# Designing an antibody Fv against zinc D-Ala-D-Ala carboxypeptidase

The Fv covered a patch of zinc D-Ala-D-Ala carboxypeptidase made up of a protruding loop and neighboring strands and helices. All structures and outcomes here were computed, so they are predictions of binding rather than measurements.

Target: MNTAHFKEKEFACKCCGETKPNSELMAVLQLVRLHFNKPVVITSSYRCQKHNKAVGGASKSKHLEGIAADIQVKDIEPMEVYHLLDSIFPNHYGIGSYKTFTHIDVRPTKARW

Starting Fv: VH: QVQLQQSGAELMKPGASVKISCKATGYTFTDFLMEWVKQRPGHGLEWIGEINLNNGKINYNEKFKGKATFTADTSSNTAYMQLSSLTSEDSAVYYCARFPLFSPDEVYYWGQGTSVTVSS VL: DIKMTQSPSSMYASLGERVTITCKASQDVGHNLSWFQQKPGKSPKTLIYRASNLADGVPSRFSGSGSGQDYSLTISSLEYEDMGIYYCLQTFSKTETFGSGTKLEIK

Here is the predicted structure of the unmutated complex.
């Protein structure tokens, strides 16, 4: 399952290589890629239980469900990516601002941090 | 384990330049930002700026543009900060600190500090 | 730049007392707020990251809370080893800013 700019392997767990493909998440990242017209690096997406614990992830992390991605956009600040996502999806999804990356997950409810 | 070893104390004349080193051990150097912080007595902690050790991008606090210059040598896992045109206002303890690029565990780890004293 | 207003600038407290230190940001910084402890002659050490997460090796008597513009660091029962200076830091904006610090002394 691939889009124009993303391959399924980019969403795989860094420790075990397992994937939980999610077409809604991939479509959201495709929008980010098209808006900035800059490479989007997925630094973390699906995390198995072992890997999630190893990186300090929360026990109920959306990364465990395969619906989350931590992303970096070349030459774009994480806060700018956060604001784009919040403006496009003002009433749903989880969006988190971190110093070096932006978190996005496709939960049906709104969460911001 | 994780260690940031800074160069030793410096006694400097006004107008000179000084270069402070911060040598990293115990972790993957290029997975982190290196941050620089100034501490003057009575002025607390002040952020100077950062260098992304993965891609080389530098962000300076506008207040320190032209004063501080960051470089790094990935072959020796060492980051550097040079301070130019020293004045008494530059007398302080300077810290390096690392910050992760790829983890939600946003914990700073600090070097031991380098004292710079500028005498007239 | 985001201004961080830290209170109080200094305080005296008794052993076993509950201590609260506050930081107010000039704008919403979300969870991009850390707390540091600096003991005399030492470098700063991370206590709390992302407003409320306890860093590894930090005693459970420390806790962080707050969101938006208002943040607090609490020591539930003060111990002698907790003397030092405490700083908050916002990392939301490109230029990071510390609070002015709180000197904590045992009376």
């Amino acid at each position: 399952m691939n889009t124009a700019h993303f391959k399924e392997k980019e969403f795989a767990c860094k420790c075990c290589g397992e994937t939980k493909p999610n077409s809604e998440l991939m479509a959201v990242l495709q929008l980010v890629r098209l808006h900035f017209n800059k490479p989007v690096v997925i630094t973390s997406s699906y995390r198995c239980q072992k890997h999630n614990k190893a990186v300090g992830g929360a026990s109920k992390s959306k990364h465990l469900e395969g619906i989350a991605a931590d992303i970096q956009v070349k030459d774009i600040e994480p806060m700018e990516v956060y604001h784009l996502l919040d403006s496009i999806f003002p009433n749903h999804y989880g969006i988190g601002s971190y110093k070096t990356f932006t978190h996005i997950d496709v939960r049906p409810t709104k969460a911001r941090w | 384990q994780v260690q940031l070893q800074q160069s030793g104390a410096e006694l400097m004349k006004p107008g000179a330049s000084v270069k402070i080193s911060c040598k990293a051990t115990g972790y993957t150097f290029t997975d982190f930002l290196m941050e620089w912080v100034k501490q003057r007595p009575g002025h607390g902690l002040e952020w100077i700026g950062e260098i992304n050790l993965n891609n080389g991008k530098i962000n300076y606090n506008e207040k320190f543009k032209g004063k501080a210059t960051f470089t790094a040598d990935t072959s020796s896992n060492t980051a550097y900060m040079q301070l130019s045109s020293l004045t008494s206002e530059d007398s302080a303890v300077y810290y390096c600190a690392r910050f992760p690029l790829f983890s939600p565990d946003e914990v700073y780890y600090w070097g031991q500090g380098t004292s710079v004293t500028v005498s007239s | 730049d985001i201004k961080m207003t830290q209170s109080p600038s200094s305080m005296y407290a008794s052993l076993g007392e509950r201590v609260t230190i506050t930081c107010k940001a000039s704008q919403d910084v979300g969870h991009n707020l850390s707390w540091f402890q600096q003991k005399p002659g030492k470098s700063p050490k991370t206590l709390i990251y992302r407003a409320s997460n306890l860093a590894d090796g930090v005693p459970s008597r420390f806790s962080g809370s707050g969101s938006g513009q208002d943040y607090s660091l609490t020591i539930s029962s003060l111990e002698y080893e907790d003397m030092g200076i405490y700083y908050c830091l916002q990392t939301f904006s490109k230029t990071e800013t510390f609070g002015s610090g709180t000197k904590l002394e045992i009376k």

Numbering is sequential along each chain, and residues without a heavy-chain or light-chain label belong to the target. Each candidate was built on and compared with the incumbent, the best design so far.

## The loop around Lys99

Heavy-chain Glu50Ala/Leu101Phe was strongly disfavored by the calculation, and no reliable pose emerged. The glutamate had formed a salt bridge with Lys99, which alanine cannot do. The leucine had rested on Thr100, its backbone hydrogen-bonding to Gln72 and Thr100. Either substitution could have been responsible.

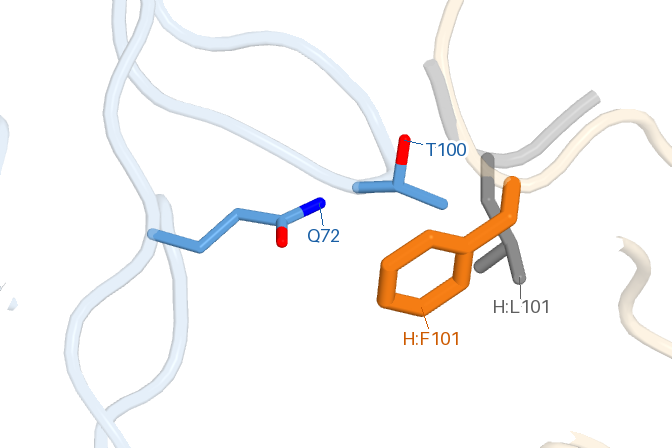
Heavy-chain Leu101Phe near Gln72 and Thr100, with the old side chain gray, the new one orange and target residues blue. These views use one predicted model apiece and draw its polar contacts as dashes; some don't hold up in repeat predictions, and the text doesn't count them.

Heavy-chain Leu101Ile/Glu106Asp with light-chain Arg50Asp was far inferior by the score, again without a dependable pose. Heavy-chain Glu106 and light-chain Arg50 had both lain against Tyr98 while hydrogen-bonding to the backbone of Lys99 and Ser97, respectively. Aspartate may have been too short for either role, and it cannot replace arginine as a donor.

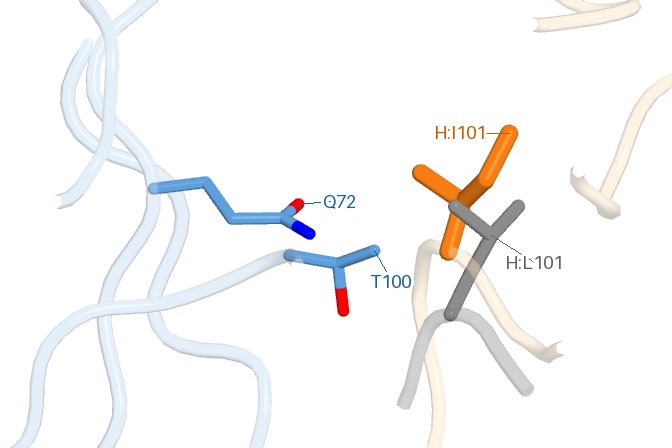
Heavy-chain Leu101Ile beside Gln72 and Thr100.

Heavy-chain Tyr108Asn with light-chain Asn32Leu was predicted to be highly deleterious. The tyrosine had only grazed Lys99, and the asparagine Ser97 through Lys99. Such faint contacts did not explain why the model could no longer place the Fv.

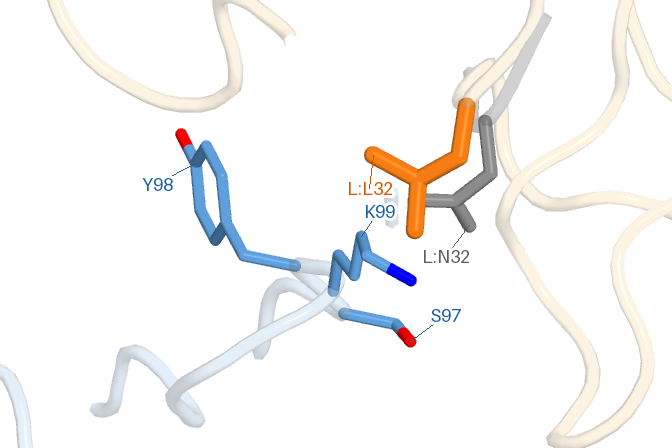
Light-chain Asn32Leu, overlaid on the incumbent's pose, near Ser97, Tyr98 and Lys99.

The calculation heavily disfavored heavy-chain Phe99Met/Leu101Glu with light-chain Arg50Asn and settled on no pose. The phenylalanine had covered Lys99 and Thr100. Putting a charge where leucine met Thr100 may have been costly, as may shortening the side chain that reached Ser97.

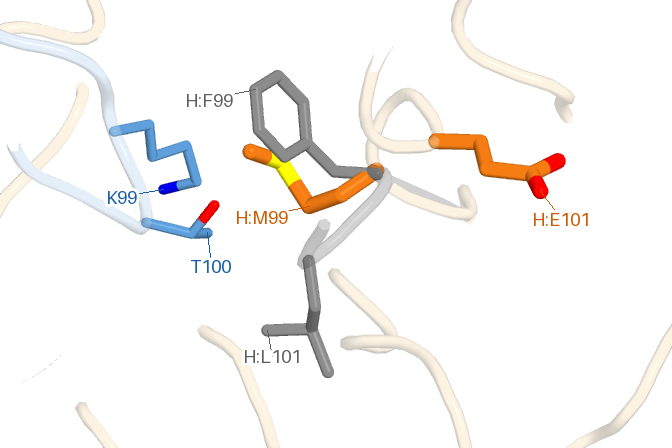
Heavy-chain Leu101Glu/Phe99Met, overlaid on the incumbent's pose, with Lys99 and Thr100.

Heavy-chain Tyr108Asp with light-chain Phe92Tyr/Glu96Ser also scored as far inferior, leaving the pose uncertain. The phenylalanine had contacted Met79, and the glutamate had paired with Lys99. Serine cannot form that salt bridge, a plausible but unisolated cause.

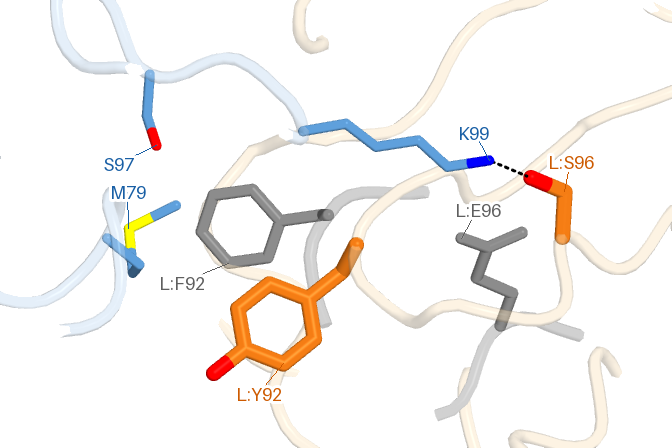
Light-chain Phe92Tyr/Glu96Ser with Met79, Ser97 and Lys99.

Heavy-chain Phe99Met with light-chain Thr91Tyr was predicted to be about neutral, so the incumbent stayed. Methionine kept the contact with Lys99 but not Thr100, while tyrosine leaned on Lys99, which threonine had only brushed. Heavy-chain Glu35 lost its salt bridge to Lys99, and heavy-chain Leu33 and Phe102 lost contact with Thr100 and Gln72, respectively. The new packing may have offset these losses.

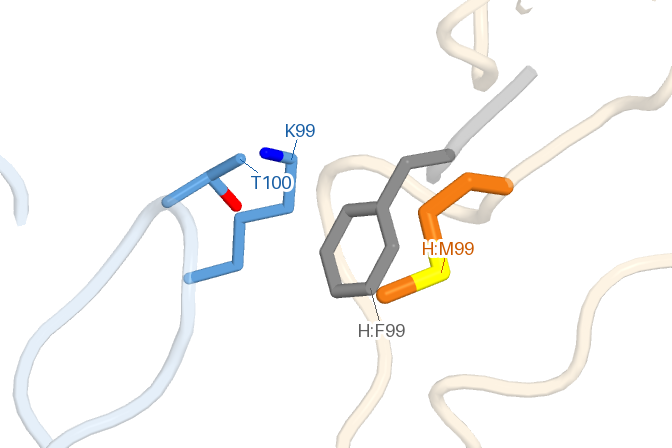
Heavy-chain Phe99Met beside Lys99 and Thr100.

## Thr43, Gln72 and the flanking helices

Heavy-chain Phe102Leu/Glu106Asp with light-chain Phe92Leu was inferior by the score. The heavy-chain leucine reached Thr43 but no longer Gln72, while the light-chain leucine still met Met79. The shorter aspartate lost the hydrogen bond to the Lys99 backbone and most contact with Tyr98. New hydrogen bonds from light-chain Asn32 to Ser97 evidently did not compensate.

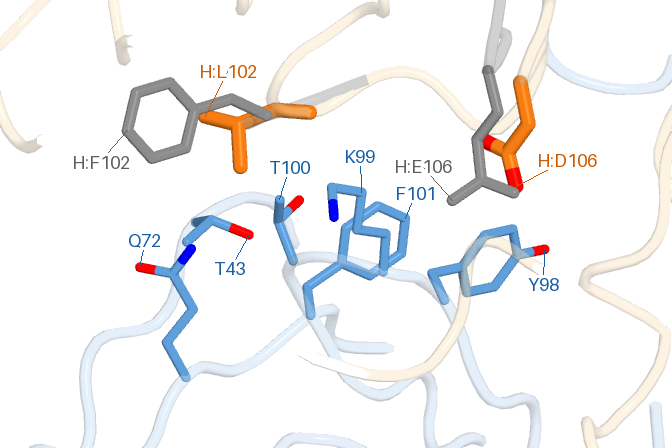
Heavy-chain Phe102Leu/Glu106Asp with Thr43, Gln72 and Tyr98 through Phe101.

Heavy-chain Phe102Ser with light-chain His31Val was likewise disfavored. The original rings had lain against Thr43 and Gln72, and against Trp113, respectively. Their smaller replacements only skimmed those surfaces, suggesting that bulk mattered at one or both sites.

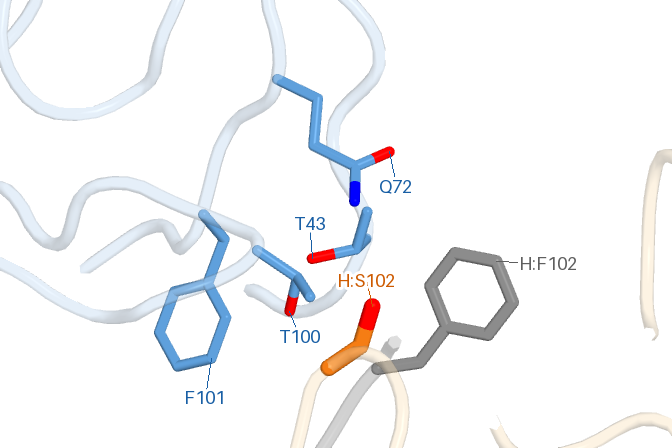
Heavy-chain Phe102Ser near Thr43, Gln72, Thr100 and Phe101.

Heavy-chain Ser103Gly with light-chain Gly30Leu was predicted to be beneficial and became the incumbent. Leucine reached Tyr82 and Ser97 from a position that had made no steady contact, probably burying more nonpolar surface. The heavy-chain position remained marginal to the interface. Light-chain Asn32 gained a hydrogen bond to Ser97 and light-chain Thr91 settled against Lys99, although heavy-chain Phe102 and Pro104 eased off Gln72 and Tyr98, respectively.

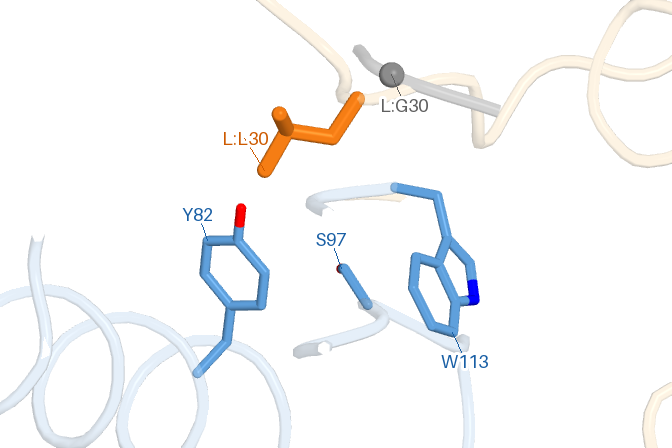
Light-chain Gly30Leu with Tyr82, Ser97 and Trp113.

Heavy-chain Leu101Gln with light-chain Asn32Phe/Phe92Ile was markedly disfavored and yielded no trustworthy pose. Phenylalanine could not supply the asparagine's hydrogen bond to Ser97. The other substitutions altered the residues facing Thr100 and Met79, so the cause remained open.

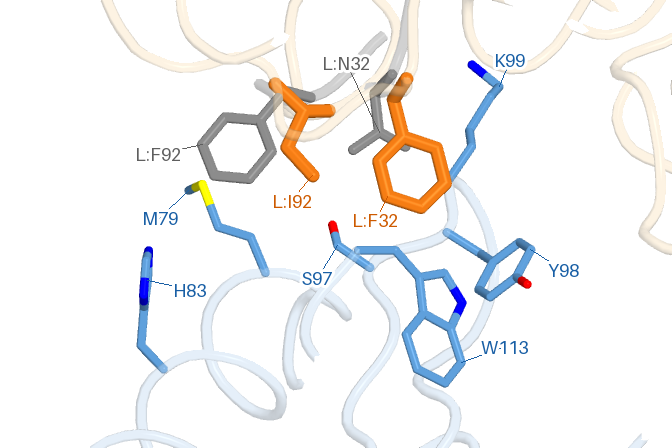
Light-chain Asn32Phe/Phe92Ile, overlaid on the incumbent's pose, with Met79, His83, Ser97 through Lys99 and Trp113.

By the score, heavy-chain Lys57Arg/Leu101Tyr was far inferior, and its pose was unresolved. Arginine retained the charge with which lysine had paired with Glu77. Suspicion therefore fell more on tyrosine, whose ring might have hindered the backbone's approach to Thr100.

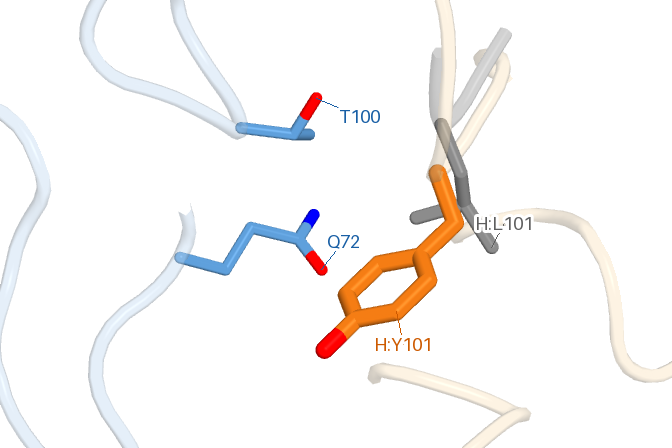
Heavy-chain Leu101Tyr beside Gln72 and Thr100.

Heavy-chain Asp105Thr with light-chain Phe92Tyr was favored by the calculation and carried forward. Aspartate had merely brushed Val55 and Gly56, whereas threonine, whose hydroxyl can act as a donor, hydrogen-bonded to the Val55 backbone. Tyrosine kept the ring against Met79 and added a hydrogen bond to His83. Either could have driven the gain, but this tyrosine was evidently tolerated without its earlier companions.

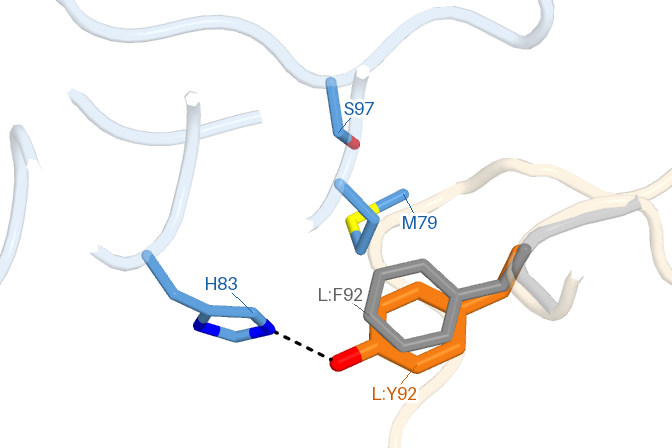
Light-chain Phe92Tyr with Met79, His83 and Ser97.

## Around Tyr98, Thr100 and Trp113

Light-chain Arg50Tyr/Lys94Arg was predicted to be strongly deleterious. Tyrosine preserved the contacts with Ser97 and Tyr98 and reached Trp113, as did light-chain His31. The new arginine added a salt bridge to Glu77, which lysine had simply touched, and light-chain Asn32 shifted its hydrogen bond to the Ser97 backbone. These contacts did not explain the drop, though losing the positive charge near Ser97 may have mattered.

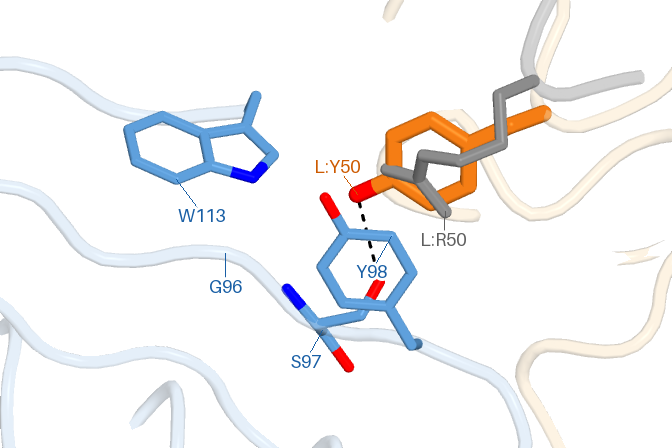
Light-chain Arg50Tyr with Gly96, Ser97, Tyr98 and Trp113.

Heavy-chain Pro100Tyr/Leu101Phe was far inferior by the score. Tyrosine made no steady contact where proline had grazed Thr100. Phenylalanine lay against Thr100 but lacked leucine's backbone hydrogen bonds to Gln72 and Thr100. The loop apparently shifted, as heavy-chain Phe102 left Thr43 for Val55. Heavy-chain Leu33 also lost Thr100, and light-chain Thr91 lost Lys99.

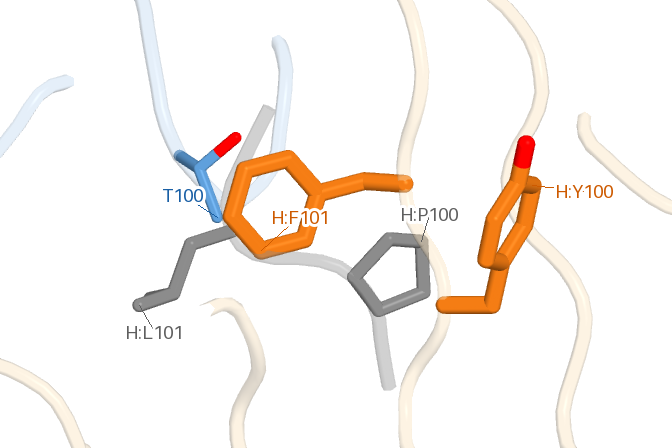
Heavy-chain Leu101Phe/Pro100Tyr near Thr100, with the incumbent overlaid on the new pose.

The calculation sharply disfavored heavy-chain Phe99Val/Pro104Leu. Valine retained Lys99 but missed Thr100, and leucine, like proline, made only glancing contacts. Heavy-chain Glu106 came off Tyr98. Since methionine had also missed Thr100 in a neutral candidate, valine's smaller size or the loss of proline's rigidity seemed likelier causes.

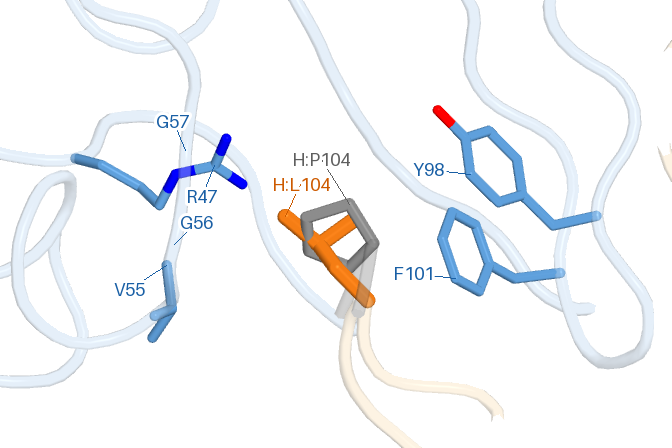
Heavy-chain Pro104Leu with Arg47, Val55 through Gly57, Tyr98 and Phe101.

Heavy-chain Glu106His with light-chain Tyr92Phe was predicted to be very deleterious. Both rings maintained packing, on Tyr98 and Met79 respectively, but the hydrogen bonds to the Lys99 backbone and His83 disappeared. Heavy-chain Pro100 gained a backbone hydrogen bond to Thr100, yet the outcome suggested that one or both lost bonds mattered more.

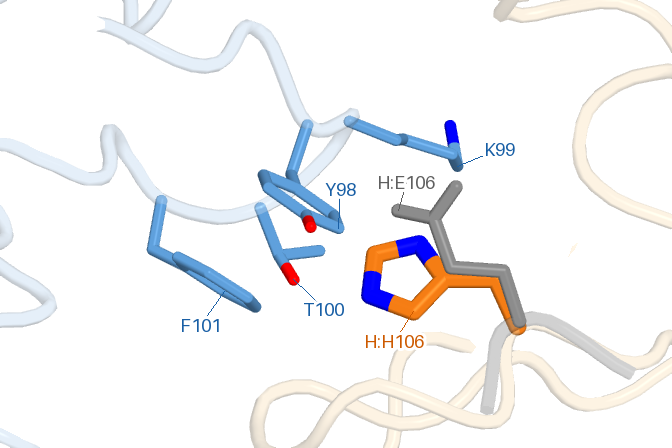
Heavy-chain Glu106His with Tyr98 through Phe101.

Light-chain His31Phe/Arg50Lys/Glu96Asp was superior by the score and became the incumbent. Phenylalanine lay against Trp113, which histidine had only skimmed in the preceding incumbent. Lysine preserved the positive charge and the Ser97 and Tyr98 contacts, while aspartate kept the Lys99 salt bridge. Light-chain Leu30 also reached Trp113, and heavy-chain Leu33 reached Lys99. Better nonpolar packing was a plausible explanation, though no substitution was tested alone.

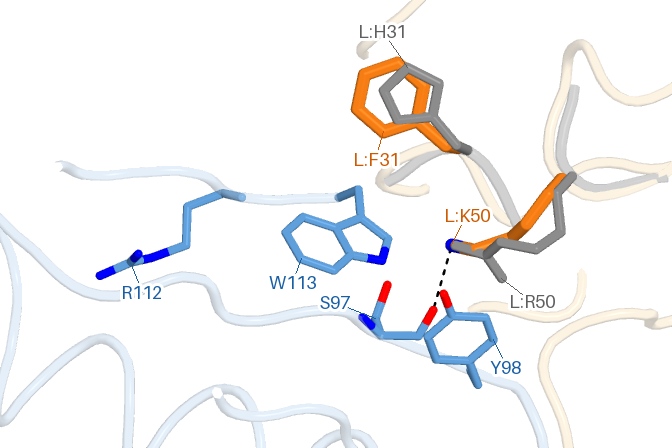
Light-chain Arg50Lys/His31Phe with Ser97, Tyr98, Arg112 and Trp113.

## What the target wants from a binder

That candidate was the overall best, far superior to the start by the score and with a confidently predicted interface. It carried heavy-chain Ser103Gly/Asp105Thr and light-chain Gly30Leu/His31Phe/Arg50Lys/Phe92Tyr/Glu96Asp.

Final Fv: VH: QVQLQQSGAELMKPGASVKISCKATGYTFTDFLMEWVKQRPGHGLEWIGEINLNNGKINYNEKFKGKATFTADTSSNTAYMQLSSLTSEDSAVYYCARFPLFGPTEVYYWGQGTSVTVSS VL: DIKMTQSPSSMYASLGERVTITCKASQDVLFNLSWFQQKPGKSPKTLIYKASNLADGVPSRFSGSGSGQDYSLTISSLEYEDMGIYYCLQTYSKTDTFGSGTKLEIK

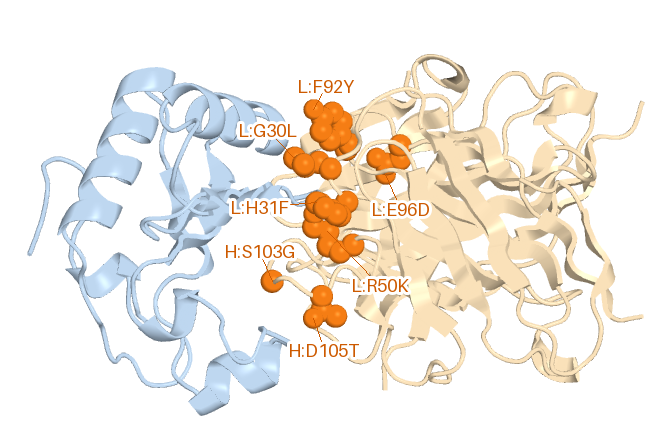
The final complex, with the target pale blue, the binder pale orange and side chains that differ from the start as orange spheres.

The predictions favored surrounding Lys99 with carboxylates at heavy-chain 35 and 50 and light-chain 96, with heavy-chain Leu33 and Phe99 packing alongside. They also favored heavy-chain Glu106 reaching the Lys99 backbone, a long cationic side chain at light-chain 50 and light-chain Asn32 bonding to Ser97. Heavy-chain Leu101 held against Thr100, heavy-chain Phe102 covered Thr43, and heavy-chain Lys57 paired with Glu77.

At the edges, the favored designs placed nonpolar bulk at light-chain 30 and 31 against Tyr82 and Trp113. They also had hydroxyl-bearing side chains at light-chain 92 and heavy-chain 105 to reach His83 and the Val55 backbone.

The predictions argued against removing an acidic partner of Lys99, replacing heavy-chain Leu101 or Glu106, shrinking heavy-chain Phe102, or exchanging the prolines in that loop. Because every candidate combined substitutions, these preferences remained inferences.